The surface this nanobody covers on Rpo4, a subunit of archaeal DNA-directed RNA polymerase, combines a lysine-rich loop near the N-terminus with helices that display both hydrophobic and charged side chains.

Target sequence: MILNKKPVTLAEAREIVEKLDEAEELKHYFKRFTKLTLEQATKLKEELQNLNNAKLKEEHIVKIVDFLPKEREELNLITADANLSEEEANAILEIVKKY

Starting nanobody: AVQLQASGGGFVQPGGSLRLSCAASGFGFSGLWIGWFRQAPGKEREFVSAIDESDGSTYYADSVKGRFTISRDNSKNTVYLQMNSLRAEDTATYYCARLIWILLNLGGPTPLPLVWGQGTQVTVSS

Folding the sequences together gives this model.
């Protein structure tokens, strides 16, 4: 049996929630906490995927898109279990800084 | 307005089976799941199982793995929860919901219910 949770980014969650007839509290939540537009989140996600780093799982990528770590320390909190090298971490941070 | 209608609850002896149904409209959003939560008296609602609206992937809480099966019938916009080998601790009001998986803080994916259906009572008793 495959157990495969597929988390969405905050930008994707916001788009889904905005289509609901009710749920004003959820709409306010995602409006407040979503940093990127859907277009920006999609592009950032693709750029991170294009690194082709096997240590970066989908969960890491979604967290990076949602939190936009600006510094190595912030990225380390998100990716602690991936054991990224200095070069790998810097590559991610350079991509994120464009956003 | 999107409506979820849960049905199929009842009284059953331990070891028995029930099949719950959740009629829902609006299938097809990427990232949306439809699933089941349950609430025993005096307890918080807890996640039971869910199925992805687009590709049919499934997920089960550990307490029900191997006993419960979630499925869907695309032609009827209906999700089913087949509950076998029922136990007294399965007694609860069962709710279906549409949900997404979100990453709160630095934790793993958490189910976030967006739309709830009416509950259906399941009672497992001698």
């Amino acid at each position: 049996m495959i157990l495969n949770k597929k988390p969405v980014t905050l930008a994707e969650a916001r788009e889904i929630v905005e289509k609901l007839d009710e749920a004003e509290e959820l709409k306010h939540y995602f409006k407040r906490f979503t940093k990127l537009t859907l277009e920006q989140a999609t592009k950032l996600k693709e750029e991170l995927q294009n690194l082709n780093n096997a240590k970066l799982k989908e969960e890491h990528i979604v967290k990076i898109v949602d939190f936009l770590p600006k510094e190595r320390e912030e990225l380390n909190l998100i990716t602690a279990d991936a054991n990224l090298s200095e070069e790998e971490a810097n590559a991610i941070l350079e991509i994120v800084k464009k956003y | 307005a999107v409506q979820l209608q849960a049905s199929g609850g009842g009284f059953v002896q331990p070891g028995g089976s029930l099949r719950l149904s959740c009629a829902a409209s609006g299938f097809g959003f990427s990232g949306l799941w439809i699933g089941w939560f349950r609430q025993a008296p005096g307890k918080e609602r807890e996640f039971v199982s869910a199925i992805d609206e687009s590709d049919g992937s499934t997920y089960y809480a550990d307490s029900v793995k191997g006993r419960f099966t979630i499925s869907r019938d695309n032609s009827k916009n209906t999700v089913y929860l087949q509950m076998n080998s029922l136990r007294a601790e399965d007694t609860a009001t069962y709710y279906c919901a549409r949900l997404i998986w979100i990453l709160l803080n630095l934790g793993g994916p958490t189910p976030l219910p967006l739309v709830w259906g009416q509950g259906t009572q399941v009672t497992v008793s001698s």

All structures and binding effects described here are computed predictions, not measurements. Residues are numbered sequentially along each chain, not by an antibody scheme. Mutations are always in the binder, and each mutant is compared with the parent sequence, the best design so far.

## Positions 109 and 114

In CDR3, P109 rests on target K5 and P7, with a backbone hydrogen bond to K5, while L114 grazes target I16, V17, L20 and L26. In what direction, if any, would P to Y at position 109 plus L to M at position 114 move binding?

Prediction: Downward. No reliable bound structure emerges. Losing proline's rigidity may unsettle the loop, though either mutation could be responsible.

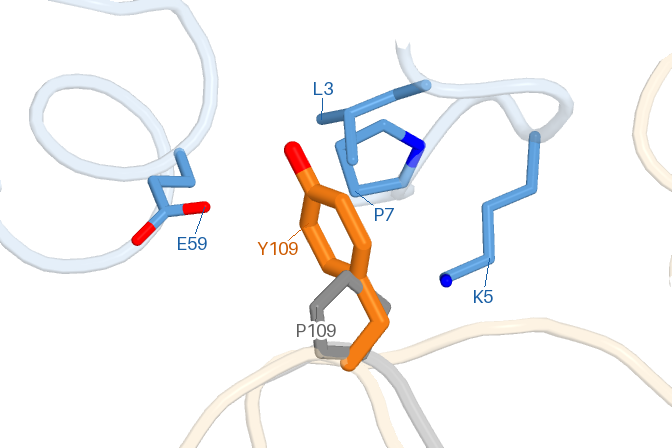
P to Y at position 109, with the old side chain gray, the new one orange and target L3, K5, P7 and E59 blue. In every panel, a dashed line is a polar contact in that particular model; a bond that most other predictions lack is treated as absent in the text.

## Positions 58 and 101

T58 in CDR2 brushes target N4. W101 in CDR3 lies against target K5 and hydrogen-bonds to target V8, backbone to backbone. Does T to V at position 58 with W to Q at position 101 do anything to binding?

Prediction: Yes, it weakens it. The pose is uncertain, but glutamine may be a poor substitute for tryptophan's broad ring.

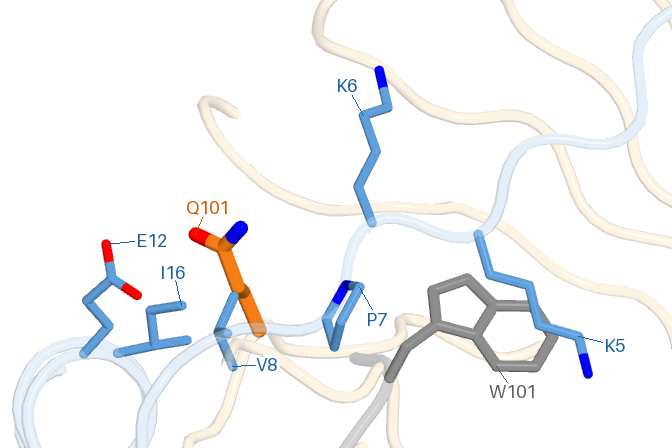
W to Q at position 101, overlaid on the parent pose near target K5, P7 and V8.

## Position 100

I100 in CDR3 contacts target V8 and A13. Does I to W at position 100 weaken or strengthen the binder's grip?

Prediction: Weakens it. The mutant cannot be placed with confidence; tryptophan is perhaps too bulky for this spot.

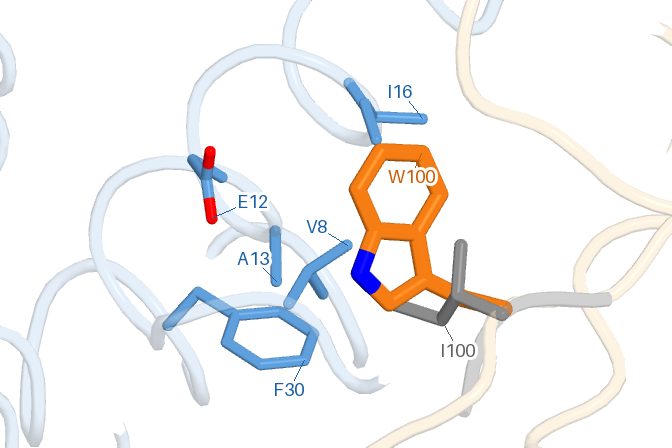
I to W at position 100, overlaid on the parent pose near target V8, A13 and I16.

## Positions 105 and 109

N105 in CDR3 skims target K63 and F67, and P109 sits on target K5 and P7. Is the mutant with N to I at position 105 and P to Y at position 109 worse at binding than the parent sequence?

Prediction: Yes, worse. Its contacts are unresolved. Suspicion falls on the recurring tyrosine, although it is not tested alone.

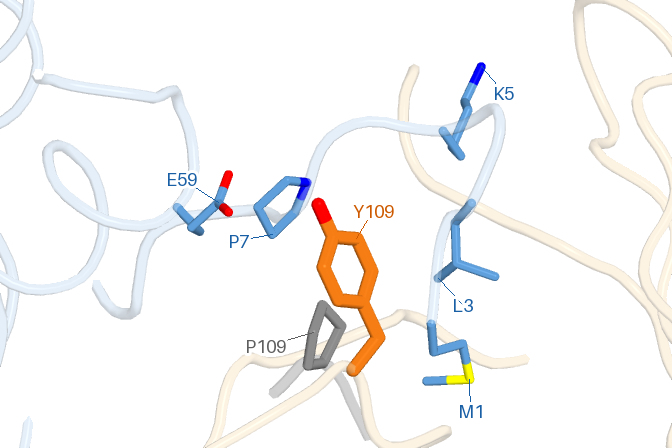
P to Y at position 109, beside target K5, P7 and E59.

## Position 103

L103 in CDR3 nestles among target P7, E59, V62 and K63. Compared with the parent sequence, does L to Y at position 103 improve binding?

Prediction: Yes, greatly, and this mutant becomes the parent sequence. Y103 keeps those contacts and reaches target F67, suggesting that an aromatic ring fills the site better. Binder I102 and L106 also gain contact with target F30 and F67 respectively, while I100 loses target V8.

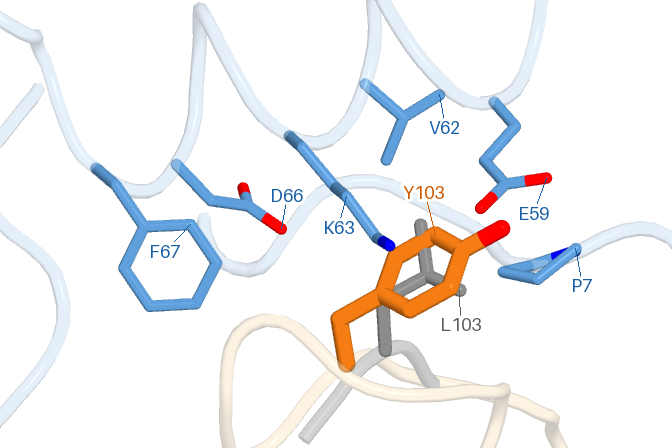
L to Y at position 103, among target P7, E59, V62, K63 and F67.

## Position 101

W101 now covers target K5 and P7. Which way, if at all, would W to A at position 101 move binding?

Prediction: Steeply downward. Alanine keeps target P7 and the backbone bond to V8, but both it and binder P109 lose their packing against target K5. The large ring probably supports that lysine's hydrocarbon stem.

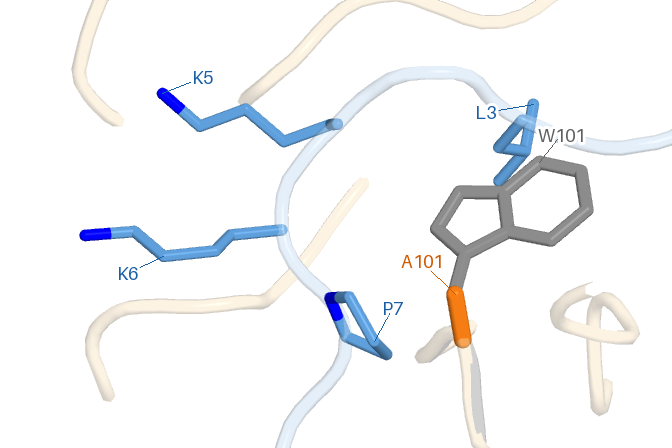
W to A at position 101, beside target K5, K6 and P7.

## Position 101 again

Does W to S at position 101, replacing the same ring over target K5 and P7, affect binding at all?

Prediction: Yes, it weakens it severely. No dependable pose results, and a small polar side chain presumably cannot cover the same surface.

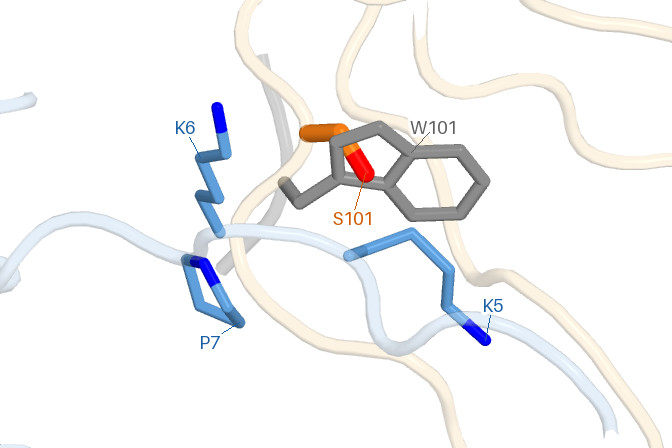
W to S at position 101, overlaid on the parent pose near target K5, K6 and P7.

## Positions 103 and 104

Y103 spans the site from target P7 to F67, while L104 lightly touches target Y29 and F67. Does Y to F at position 103 with L to G at position 104 loosen or tighten the grip?

Prediction: Loosens it considerably. Both positions keep their partners, so their contacts do not explain the drop. Binder L114 loses target L20, and glycine may make CDR3 too flexible.

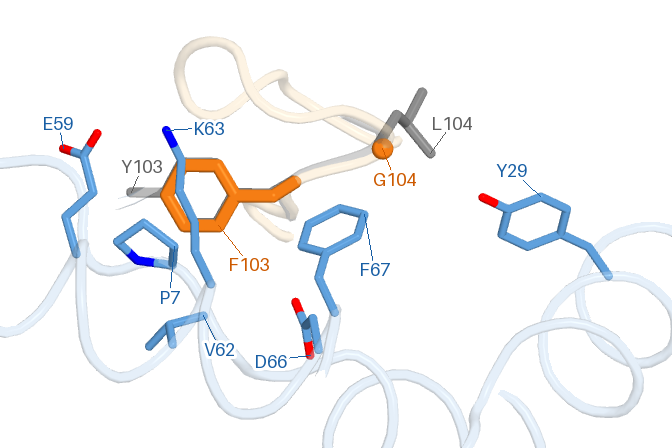
Y to F at position 103 and L to G at position 104, near target P7, Y29, K63 and F67.

## Positions 58 and 112

T58 has no steady partner, and L112 in CDR3 leans on target L26 and F30. Is the mutant with T to R at position 58 and L to F at position 112 a worse binder than the parent sequence?

Prediction: No, it is better, and both mutations carry forward. F112 keeps the same partners, R58 only grazes target N4, and binder I100 and L114 pick up target V8 and L26 respectively. Fuller hydrophobic packing is plausible, but neither mutation can be credited alone.

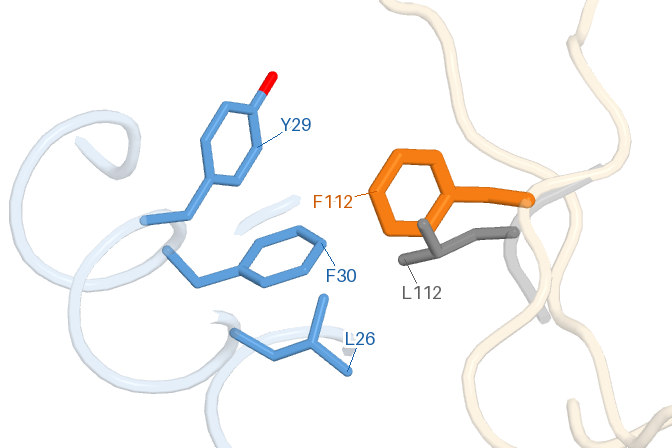
L to F at position 112, beside target L26, Y29 and F30.

## Positions 52 and 101

D52 in CDR2 forms a salt bridge with target K6, and W101 covers target K5 and P7. Does D to Q at position 52 with W to L at position 101 improve on the parent sequence?

Prediction: No, binding declines sharply. Neutral Q52 loses the salt bridge, and L101 trades target K5 for K6. Binder W33 and Y59 also lose interactions with target K5, suggesting a looser hold along this loop.

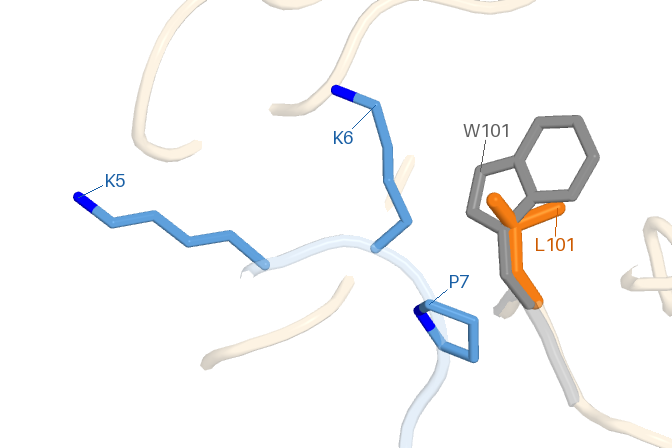
W to L at position 101, beside target K5, K6 and P7.

## Position 103 again

Y103 touches target P7, E59, V62, K63 and F67. In what direction, if any, would Y to E at position 103 move binding?

Prediction: Far downward. There is no trustworthy pose, but a negative charge probably fits badly among hydrophobic groups and beside target E59.

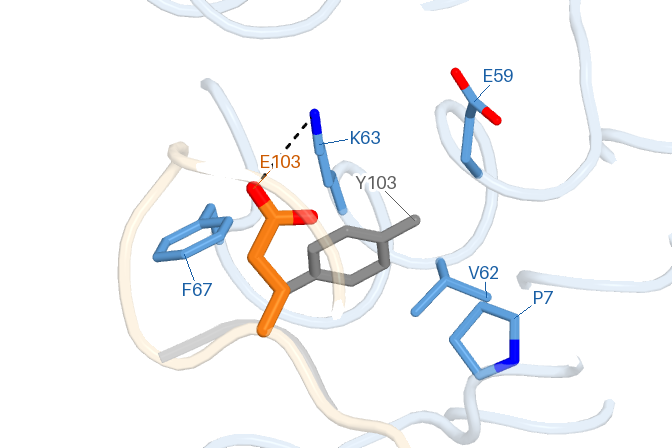
Y to E at position 103, among target P7, E59, V62, K63 and F67.

## Positions 31 and 33

In CDR1, G31 just reaches target V8, and W33 lies on target N4 and K5. Does G to K at position 31 with W to F at position 33 do anything to binding?

Prediction: Yes, it weakens it greatly. The bound arrangement is unclear. A long, positive side chain may be unwelcome near the target's lysines, though the smaller ring could also matter.

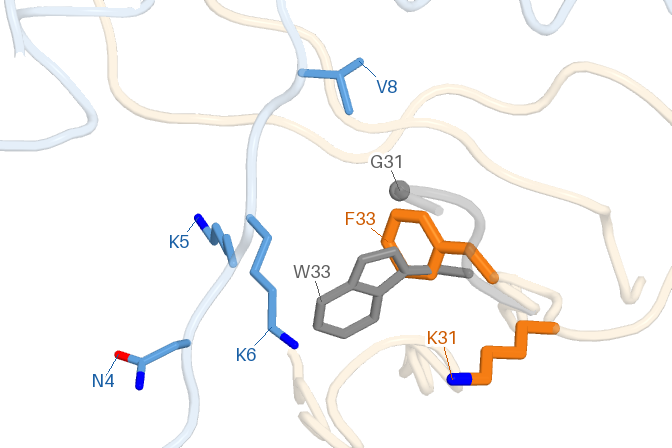
G to K at position 31 and W to F at position 33, overlaid on the parent pose near target N4, K5, K6 and V8.

## Positions 109 and 114 again

P109 meets target K5 and P7, and L114 meets target L26. Does P to Y at position 109 with L to F at position 114 weaken or strengthen the grip?

Prediction: Weakens it markedly. As with the other Y109 mutants, no convincing pose appears, hinting that proline helps shape the loop.

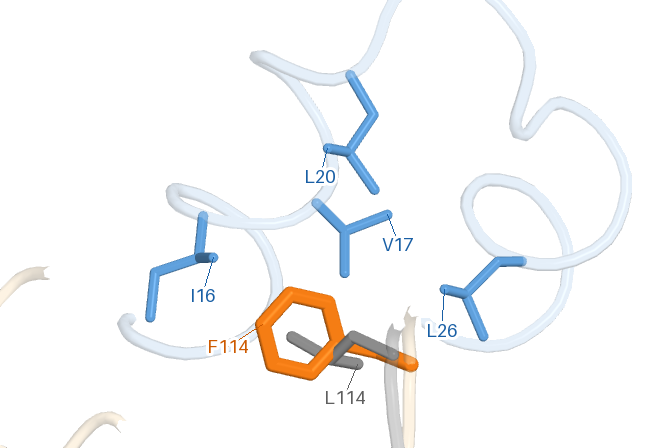
L to F at position 114, near target I16, V17, L20 and L26.

## Glutamine at position 103

The ring of Y103 has target V62 and F67 among its neighbors. Does Y to Q at position 103 make a worse binder than the parent sequence?

Prediction: Yes, much worse. Glutamine hydrogen-bonds to the backbone of target E59 but loses V62 and F67. The new bond apparently cannot repay the lost hydrophobic packing.

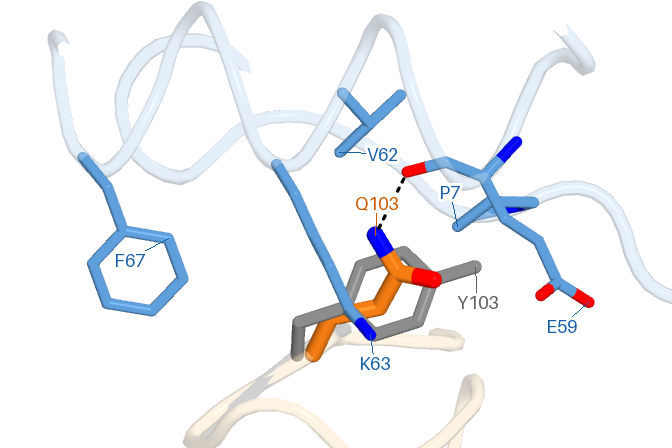
Y to Q at position 103, among target P7, E59, V62, K63 and F67.

## Positions 59 and 106

Y59 in CDR2 lies against target K5 and hydrogen-bonds to it. L106 in CDR3 contacts target F67, L77 and I78. Does Y to H at position 59 with L to A at position 106 improve binding over the parent sequence?

Prediction: No, binding declines substantially. H59 still touches target K5 but loses the hydrogen bond. A106 keeps only its backbone bond to target K63, and is probably too short for the hydrophobic patch. Either loss could contribute.

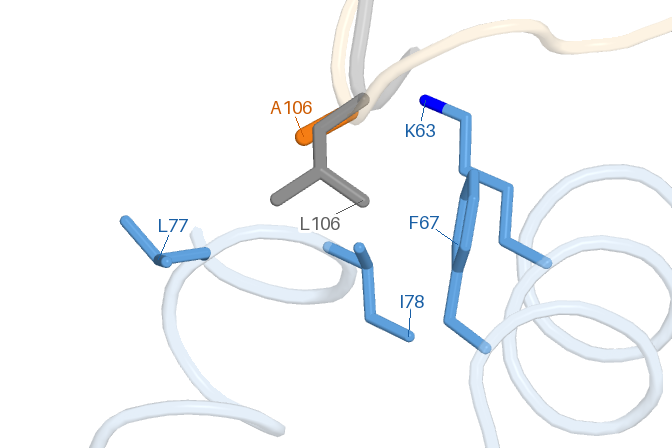
L to A at position 106, near target K63, F67, L77 and I78.

## Positions 31 and 100

G31 brushes target V8, while I100 rests on target V8 and A13. Which way, if at all, would G to P at position 31 plus I to L at position 100 move binding?

Prediction: Upward, and both mutations join the parent sequence. P31 settles against target V8 and I16, and L100 adds target I16 to its partners. Together they seem to cover this hydrophobic patch more fully.

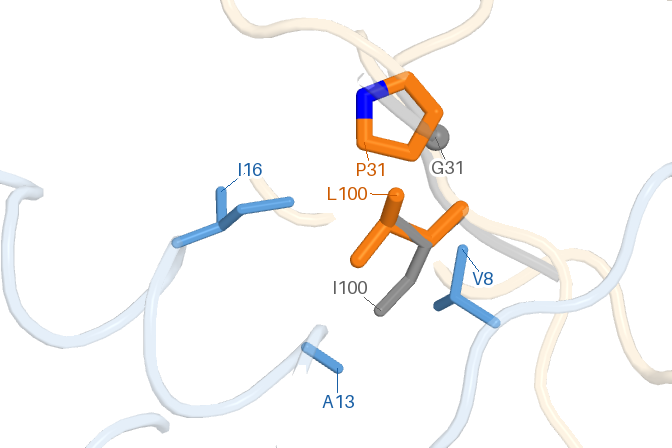
G to P at position 31 and I to L at position 100, beside target V8, A13 and I16.

## Positions 33 and 103

W33 touches target K5, and Y103 sits between target P7 and F67. Does W to L at position 33 with Y to F at position 103 do anything to binding?

Prediction: Not really, it is about neutral, and the parent sequence stays. L33 has no steady contact, while F103 keeps tyrosine's partners, suggesting that the ring matters more than the hydroxyl. Binder D52 and Y59 lose their polar bonds to target K6 and K5, so the contacts do not fully explain the tie.

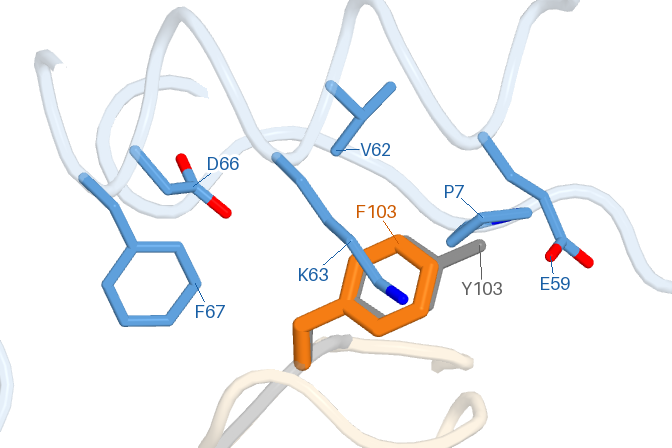
Y to F at position 103, among target P7, E59, V62, K63 and F67.

## What the predictions favor

The best design is predicted to bind far better than the start. It carries G to P at position 31, T to R at position 58, I to L at position 100, L to Y at position 103 and L to F at position 112.

Its sequence: AVQLQASGGGFVQPGGSLRLSCAASGFGFSPLWIGWFRQAPGKEREFVSAIDESDGSRYYADSVKGRFTISRDNSKNTVYLQMNSLRAEDTATYYCARLLWIYLNLGGPTPFPLVWGQGTQVTVSS

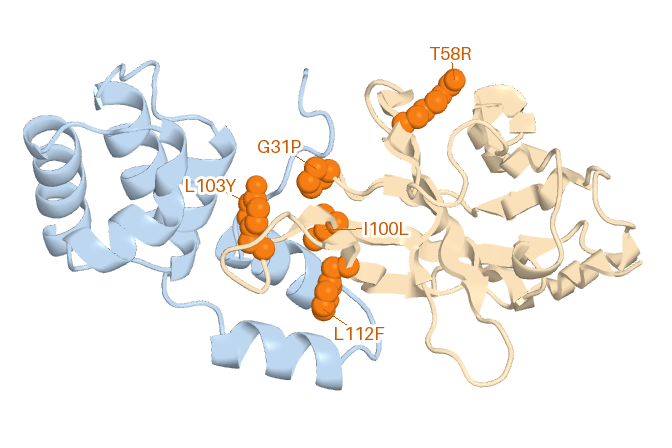
The whole final complex, with the target pale blue, the binder pale orange and side chains that differ from the start as orange spheres.

The predictions favor a hydrophobic CDR3 built around two aromatic residues: tyrosine, or perhaps phenylalanine, at position 103, reaching target V62 and F67, and tryptophan at position 101, covering target K5 and P7. Backbone hydrogen bonds to target V8 and K63 accompany this packing.

Support for the other positions comes mostly from paired mutations and is less certain. The favored binder sets P31 and L100 against target V8 and I16, L106 against target F67, L77 and I78, and F112 against target L26 and F30. Along the lysine-rich loop, it keeps P109 and Y59 on target K5, and acidic D52 and D55 beside target K6.

The predictions argue against small replacements at position 101, glutamate or glutamine at 103, and tryptophan at 100. More tentatively, they disfavor lysine at 31, glycine at 104, alanine at 106 and tyrosine at 109.